# Side-chain chemistry at the interface of a minibinder and a cro/C1-type protein

The site on this HTH cro/C1-type domain-containing protein posed a problem of mixed chemistry. Its helices and loops placed leucine, isoleucine, valine and methionine among charged residues and polar backbone groups. A binder had to cover the nonpolar surface while compensating any polar group that it shielded from water.

Target sequence, possibly one domain of the protein: MAHKHPTQAQIGRMIAKHRTERNLTQEEVAERLGIGSEAISRLERGVVELSVVKLMQLADIFDCRMDELLTESSNRPHDQGQMIAGLLSGLKENDRAFILATVEQLAAHLGNK

Starting binder, with 63 residues and two helices: SSKKMEKLLKELDEALKLFQKTADKLVEKLEKSGKFSPEEVEKIESNIIKIFFSYMNEILESN

Backbone model:
Amino acid sequence: MAHKHPTQAQIGRMIAKHRTERNLTQEEVAERLGIGSEAISRLERGVVELSVVKLMQLADIFDCRMDELLTESSNRPHDQGQMIAGLLSGLKENDRAFILATVEQLAAHLGNK
Amino acid sequence: SSKKMEKLLKELDEALKLFQKTADKLVEKLEKSGKFSPEEVEKIESNIIKIFFSYMNEILESN
């Protein structure tokens, strides 16, 4: 199905949670972003592509870091190394290699210079 | 310069698309393995999404 995008949908749900926790309506967020409230609804339902600029703007509206869009209220830096190790310990070698290759590809693609 | 920032944002948009496609494939593999409940798959996906966003944020802060 064309709308089967679990990661996009998960991100949208996290954004909706942050918005509702701040007692903001979709219309209020849309006004601050300069777009229609339908666009916010579609984003939160995971039916439109996300852009980095839009995510930065949402983080600013929610007064949080971009990575904090995905946590309830924690400001604690996440221990990425321990998190990945925990996930990998329960996987078969092929699945573990897939996750590691994915992380390496993303890091290489983005460059840090 | 604004041209350097535009290029960075475009590259991050492409990385975000690649990440989402890759994460979708991971979710599919976890579901097909039969070893994880839907709740466990969602938690694994949430953690990986968080790691990617933290990485993106660090890149943006350094530029």

Initially, the binder's first helix touched target residues P6, T7, E49–V52, I99 and L106, while its second met I11, M66, L70 and L110, among others. Each mutant was built from the best design so far, called the reference, and compared with it. All structures and outcomes came from computation, and none was measured experimentally. Residues below belong to the binder unless assigned to the target.

## 1. L9→M and F19→Y

The modelled interface deteriorated sharply with L9→M and F19→Y, both in the first helix. L9 had grazed target V52, V53 and M56, and F19 had rested on target L106. The mutant could not be placed with confidence, so its contacts were unknown. Burying a tyrosine hydroxyl beside leucine may have been costly, but the edits could not be separated.

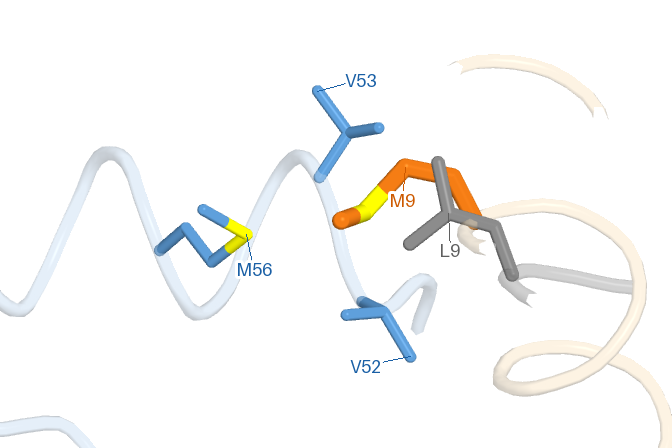
L9→M beside target V52, V53 and M56, with the old side chain gray, the new one orange and target residues blue. In every panel, a dashed line is a polar contact in that particular model; the text follows the consensus of the predictions, so the two can differ.

## 2. D13→V and N57→Q

Combining D13→V with N57→Q also caused a large deterioration and left the binding geometry uncertain. In the first helix, D13 had lain against target S51 and V52, hydrogen-bonding to the latter's backbone. N57, in the second, had only brushed target R65, M66 and D67. Valine's side chain cannot form hydrogen bonds, which made the loss of D13 a plausible cause.

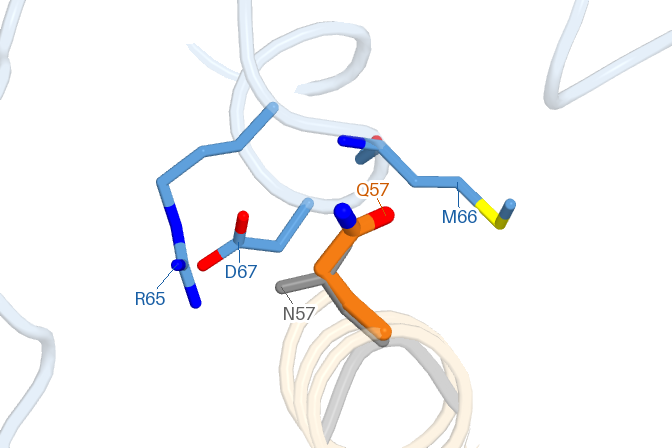
N57→Q near target R65, M66 and D67, with the mutant laid onto the earlier design's pose.

## 3. L12→E

On its own, L12→E made the modelled interface deteriorate severely, and no reliable placement emerged. This first-helix leucine had packed against target V52. A carboxylate there would probably have shed water without gaining a polar partner.

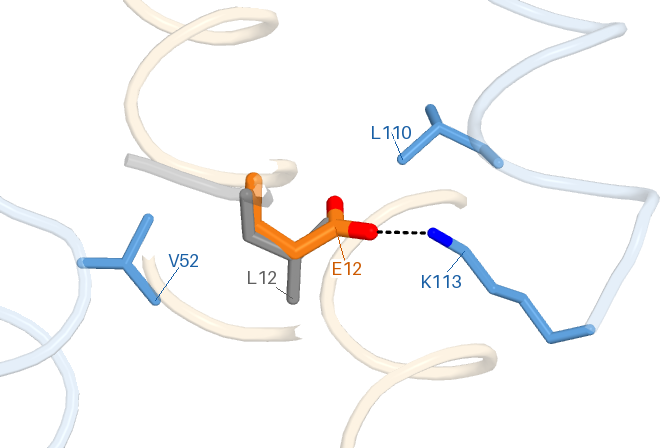
L12→E with target V52, L110 and K113.

## 4. E11→R

E11→R left the modelled interface essentially unchanged, and the reference was retained. E11, in the first helix, had made no lasting contact. Arginine reached target L110 and hydrogen-bonded to the backbone of target H109 and L110. Immobilizing its long side chain may have offset these gains.

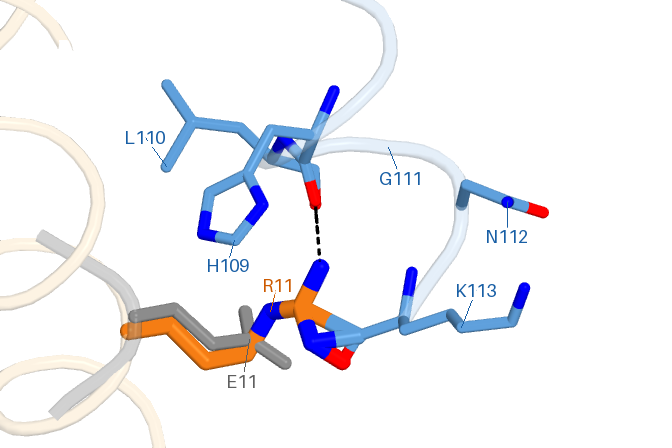
E11→R beside target H109 through K113.

## 5. E45→N and N57→Q

The modelled interface improved with the second-helix edits E45→N and N57→Q, and this mutant became the reference. N45 kept a hydrogen bond to target T7, although the glutamate's packing and backbone bond there were lost. The longer Q57 lay against target R65 and D67 and bonded to the backbone of target M66.

Either removing a charge or extending an amide could have helped. That N57→Q was tolerated here also pointed toward D13→V as the problem in mutant 2.

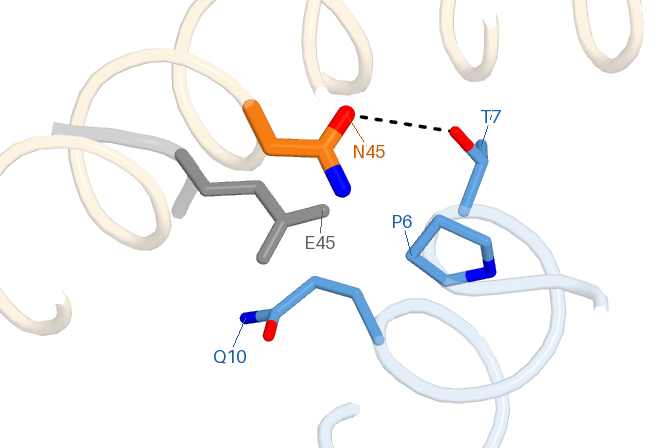
E45→N with target P6, T7 and Q10.

## 6. L9→R and F52→L

A steep deterioration followed L9→R and F52→L. R9 retained only a glancing contact with target V53. In the second helix, F52 had packed against target L110, whereas leucine merely skimmed target L106. M56 also left target M66. Both a charge beside nonpolar residues and the loss of a broad ring were credible explanations.

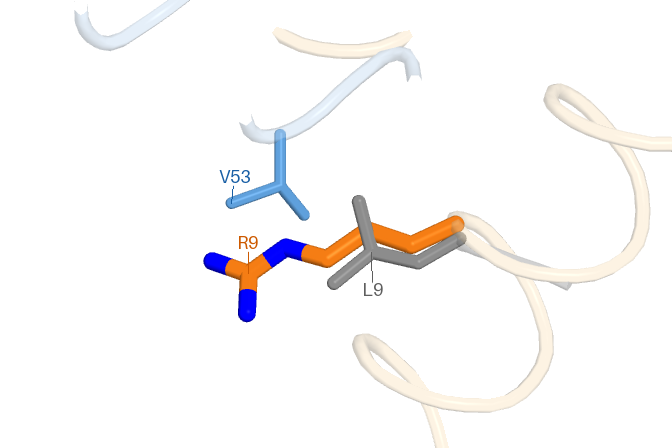
L9→R near target V53, with the old binder laid onto the new pose.

## 7. Q20→L

With Q20→L the modelled interface improved, and the edit was carried forward. Glutamine in the first helix had lightly touched target T7, Q8 and I11. Leucine settled against T7, presumably covering its methyl group without burying an amide. Target Q10 also gained hydrogen bonds to N45 and the E42 backbone, although L60 lost its packing with target M66.

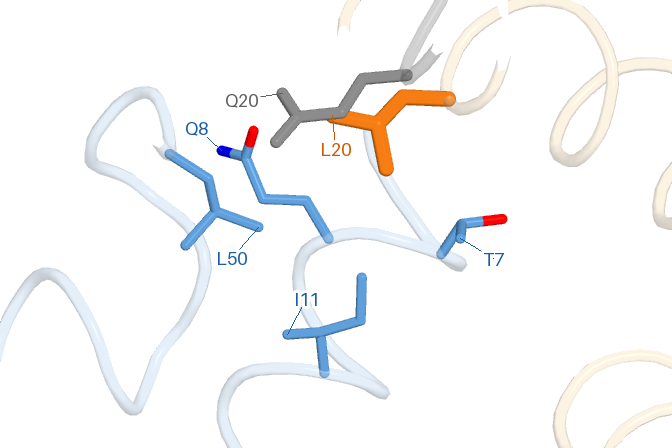
Q20→L among target T7, Q8, I11 and L50.

## 8. T22→A and K29→A

Shortening two first-helix residues, through T22→A and K29→A, made the modelled interface deteriorate. T22 had met target T102, and K29 had formed a salt bridge with target D95. Neither alanine held a contact. The binder shifted, separating L18 and F19 from target L106 and L26 from target I99. One or both original side chains apparently steadied this face.

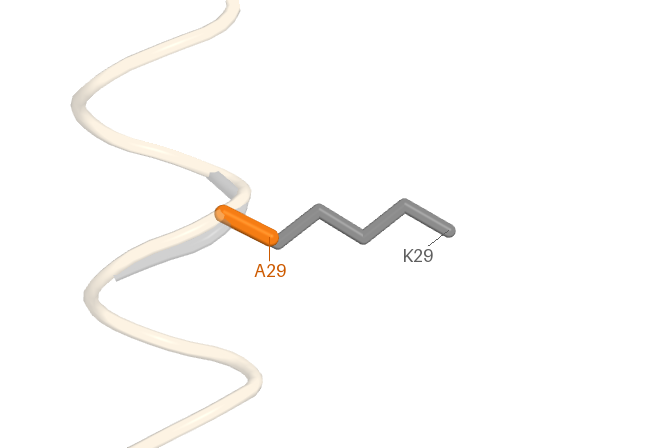
K29→A, with the old binder laid onto the new pose and no target residue close enough to be drawn.

## 9. S46→A and N63→A

S46→A and N63→A together improved the modelled interface and were adopted into the reference. Position 46, in the second helix, touched target Q10 only lightly before and after, and the terminal residue lost a faint contact with target K113. Elsewhere, L16 gained packing with target V52, while M56 lost it. The contacts offered no clear explanation, though alanine's preference for helices may have contributed.

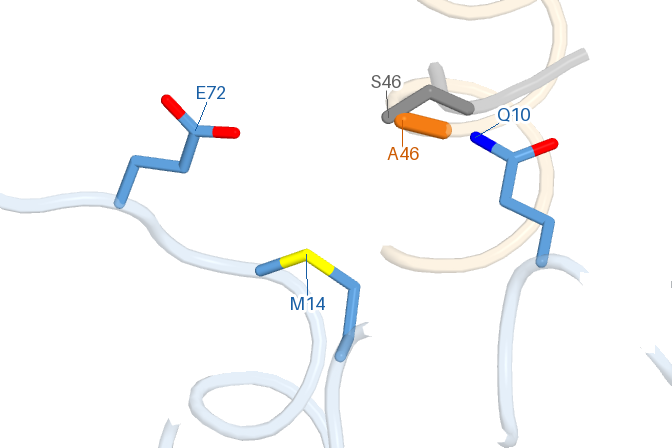
S46→A near target Q10, M14 and E72.

## 10. A23→S and F52→D

The modelled interface deteriorated greatly after A23→S and F52→D. In the first helix, serine preserved alanine's contact with target T7. Aspartate, however, found no steady partner, whereas F52 in this reference had rested on target L106. Replacing a nonpolar ring with a short, charged group was the likelier cause.

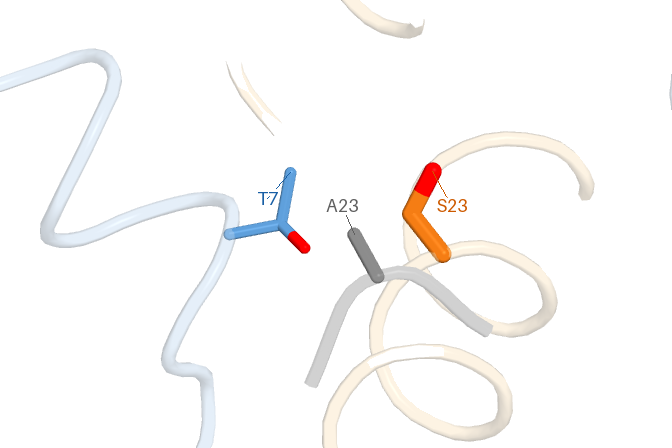
A23→S beside target T7.

## 11. L16→V and A46→S

Pairing L16→V with A46→S produced a deterioration. From the first helix, L16 had spanned target L50, S51 and V52, but the shorter valine scarcely reached L50 and V52. S46 remained in slight contact with target Q10. Poorer filling at position 16 probably mattered, although the serine also reversed an adopted edit.

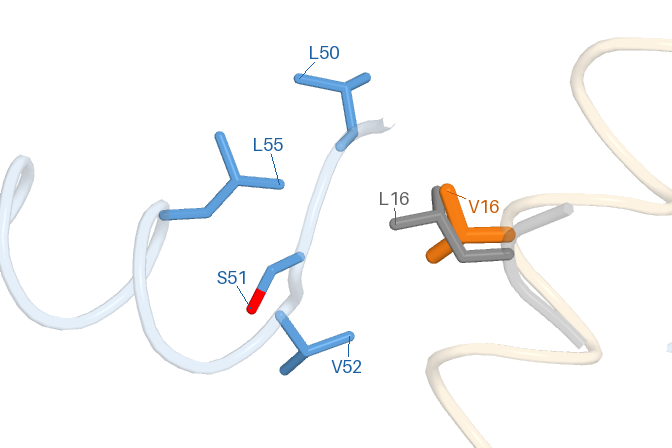
L16→V with target L50, S51, V52 and L55.

## 12. E31→D and A46→V

Little changed overall with E31→D and A46→V, so the reference stood. Neither acid at position 31, in the first helix, engaged the target. V46 packed against target Q10, but N45 and the E42 backbone lost their hydrogen bonds to that residue, and E42 lost its salt bridge with target R13. Added packing appeared to balance the polar losses.

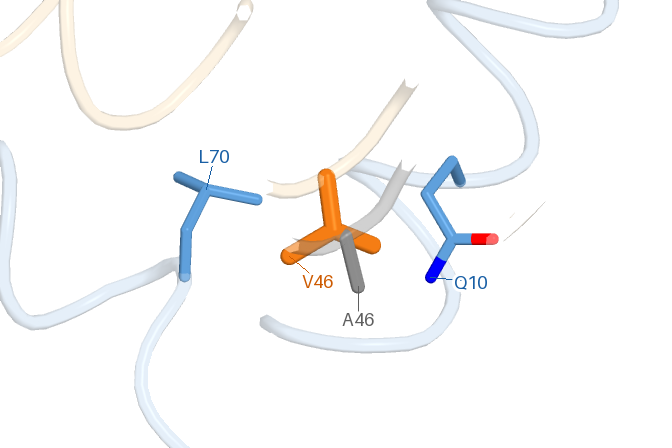
A46→V beside target Q10 and L70.

## 13. E11→L and A46→V

The modelled interface again held level with E11→L and A46→V, and neither edit was kept. Leucine gave up the faint contacts of E11 with target H109 and K113. V46 met target Q10 as before, and the same polar bonds disappeared, suggesting that valine was responsible for the exchange.

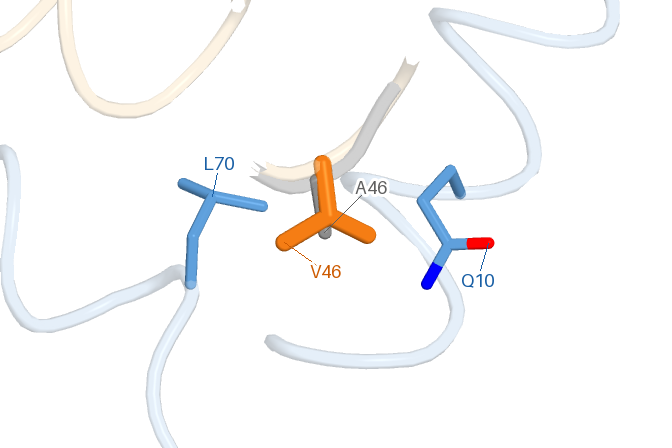
A46→V in the mutant also carrying E11→L, with target Q10 and L70.

## 14. S54→G

S54→G made no appreciable difference and was not retained. Serine in the second helix had rested against target D67, whereas glycine only grazed target R65 and D67. New packing of I51 with target I84 and of Q57 with target M66 may have compensated.

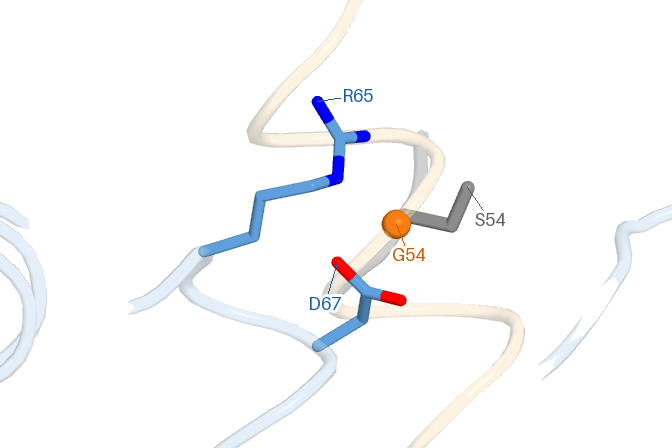
S54→G near target R65 and D67.

## 15. L20→K and E42→G

With L20→K and E42→G, the modelled interface deteriorated substantially. K20 kept the contact with target T7, hydrogen-bonded to target Q8 and paired with target E49, but L16 lost its packing across target L50–V52. G42 surrendered the glutamate's interactions with target R13 and, largely, Q10.

Because the R13 salt bridge had vanished without a net penalty in mutants 12 and 13, its loss seemed an insufficient explanation. Lysine may have displaced L16, or glycine may have loosened the second helix.

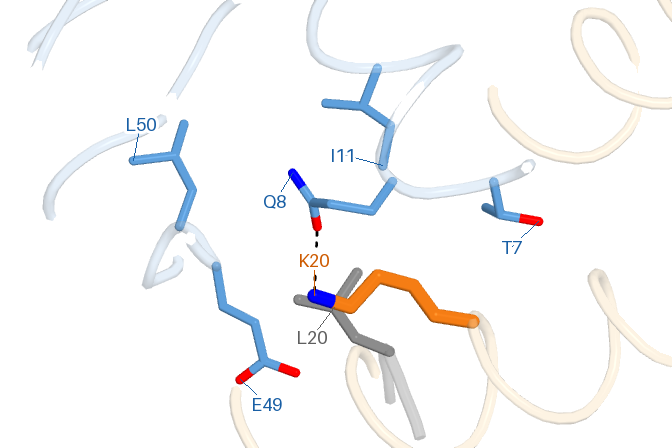
L20→K among target T7, Q8, I11, E49 and L50.

## 16. F52→H

The single edit F52→H caused the modelled interface to deteriorate. Histidine did not maintain phenylalanine's contact with target L106. Taken with the leucine and aspartate mutants, this suggested that the position needed both size and nonpolar character.

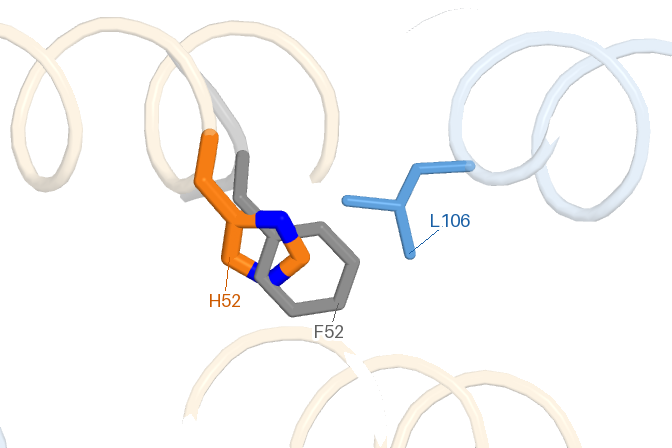
F52→H beside target L106.

## The resulting design and the preferences of the site

The best design overall was mutant 9, carrying Q20→L, E45→N, S46→A, N57→Q and N63→A. Its interface was predicted with confidence and had improved greatly over the starting one.

Final sequence: SSKKMEKLLKELDEALKLFLKTADKLVEKLEKSGKFSPEEVEKINANIIKIFFSYMQEILESA

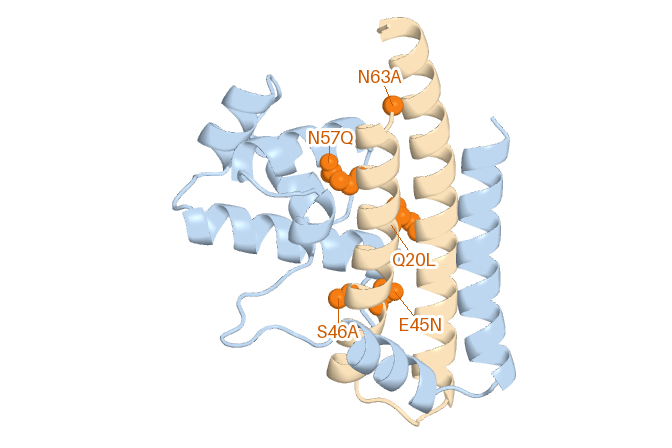
The final complex, with the target pale blue, the binder pale orange and side chains that differ from the start as orange spheres.

The predictions favored nonpolar side chains of sufficient reach: leucine at position 12 against target V52, leucine at 20 against target T7, and phenylalanine at 52 against target L106. Paired edits lent weaker support to L9, L16 and F19. I49 and F53 covered the patch around target I11 and L70 but were never varied.

The favored polar residues had definite partners. D13 and Q57 bonded to the backbone of target V52 and M66, respectively, N45 to target T7 and Q10, and K29 to target D95, although none was tested alone. The untested D24 also bonded to target T7. Alanine or valine suited position 46, while positions 11, 31 and 54 tolerated the edits tried.

Above all, the predictions argued against placing charge on the nonpolar patches, shrinking the side chains that covered them, or accepting new polar bonds at the expense of established packing.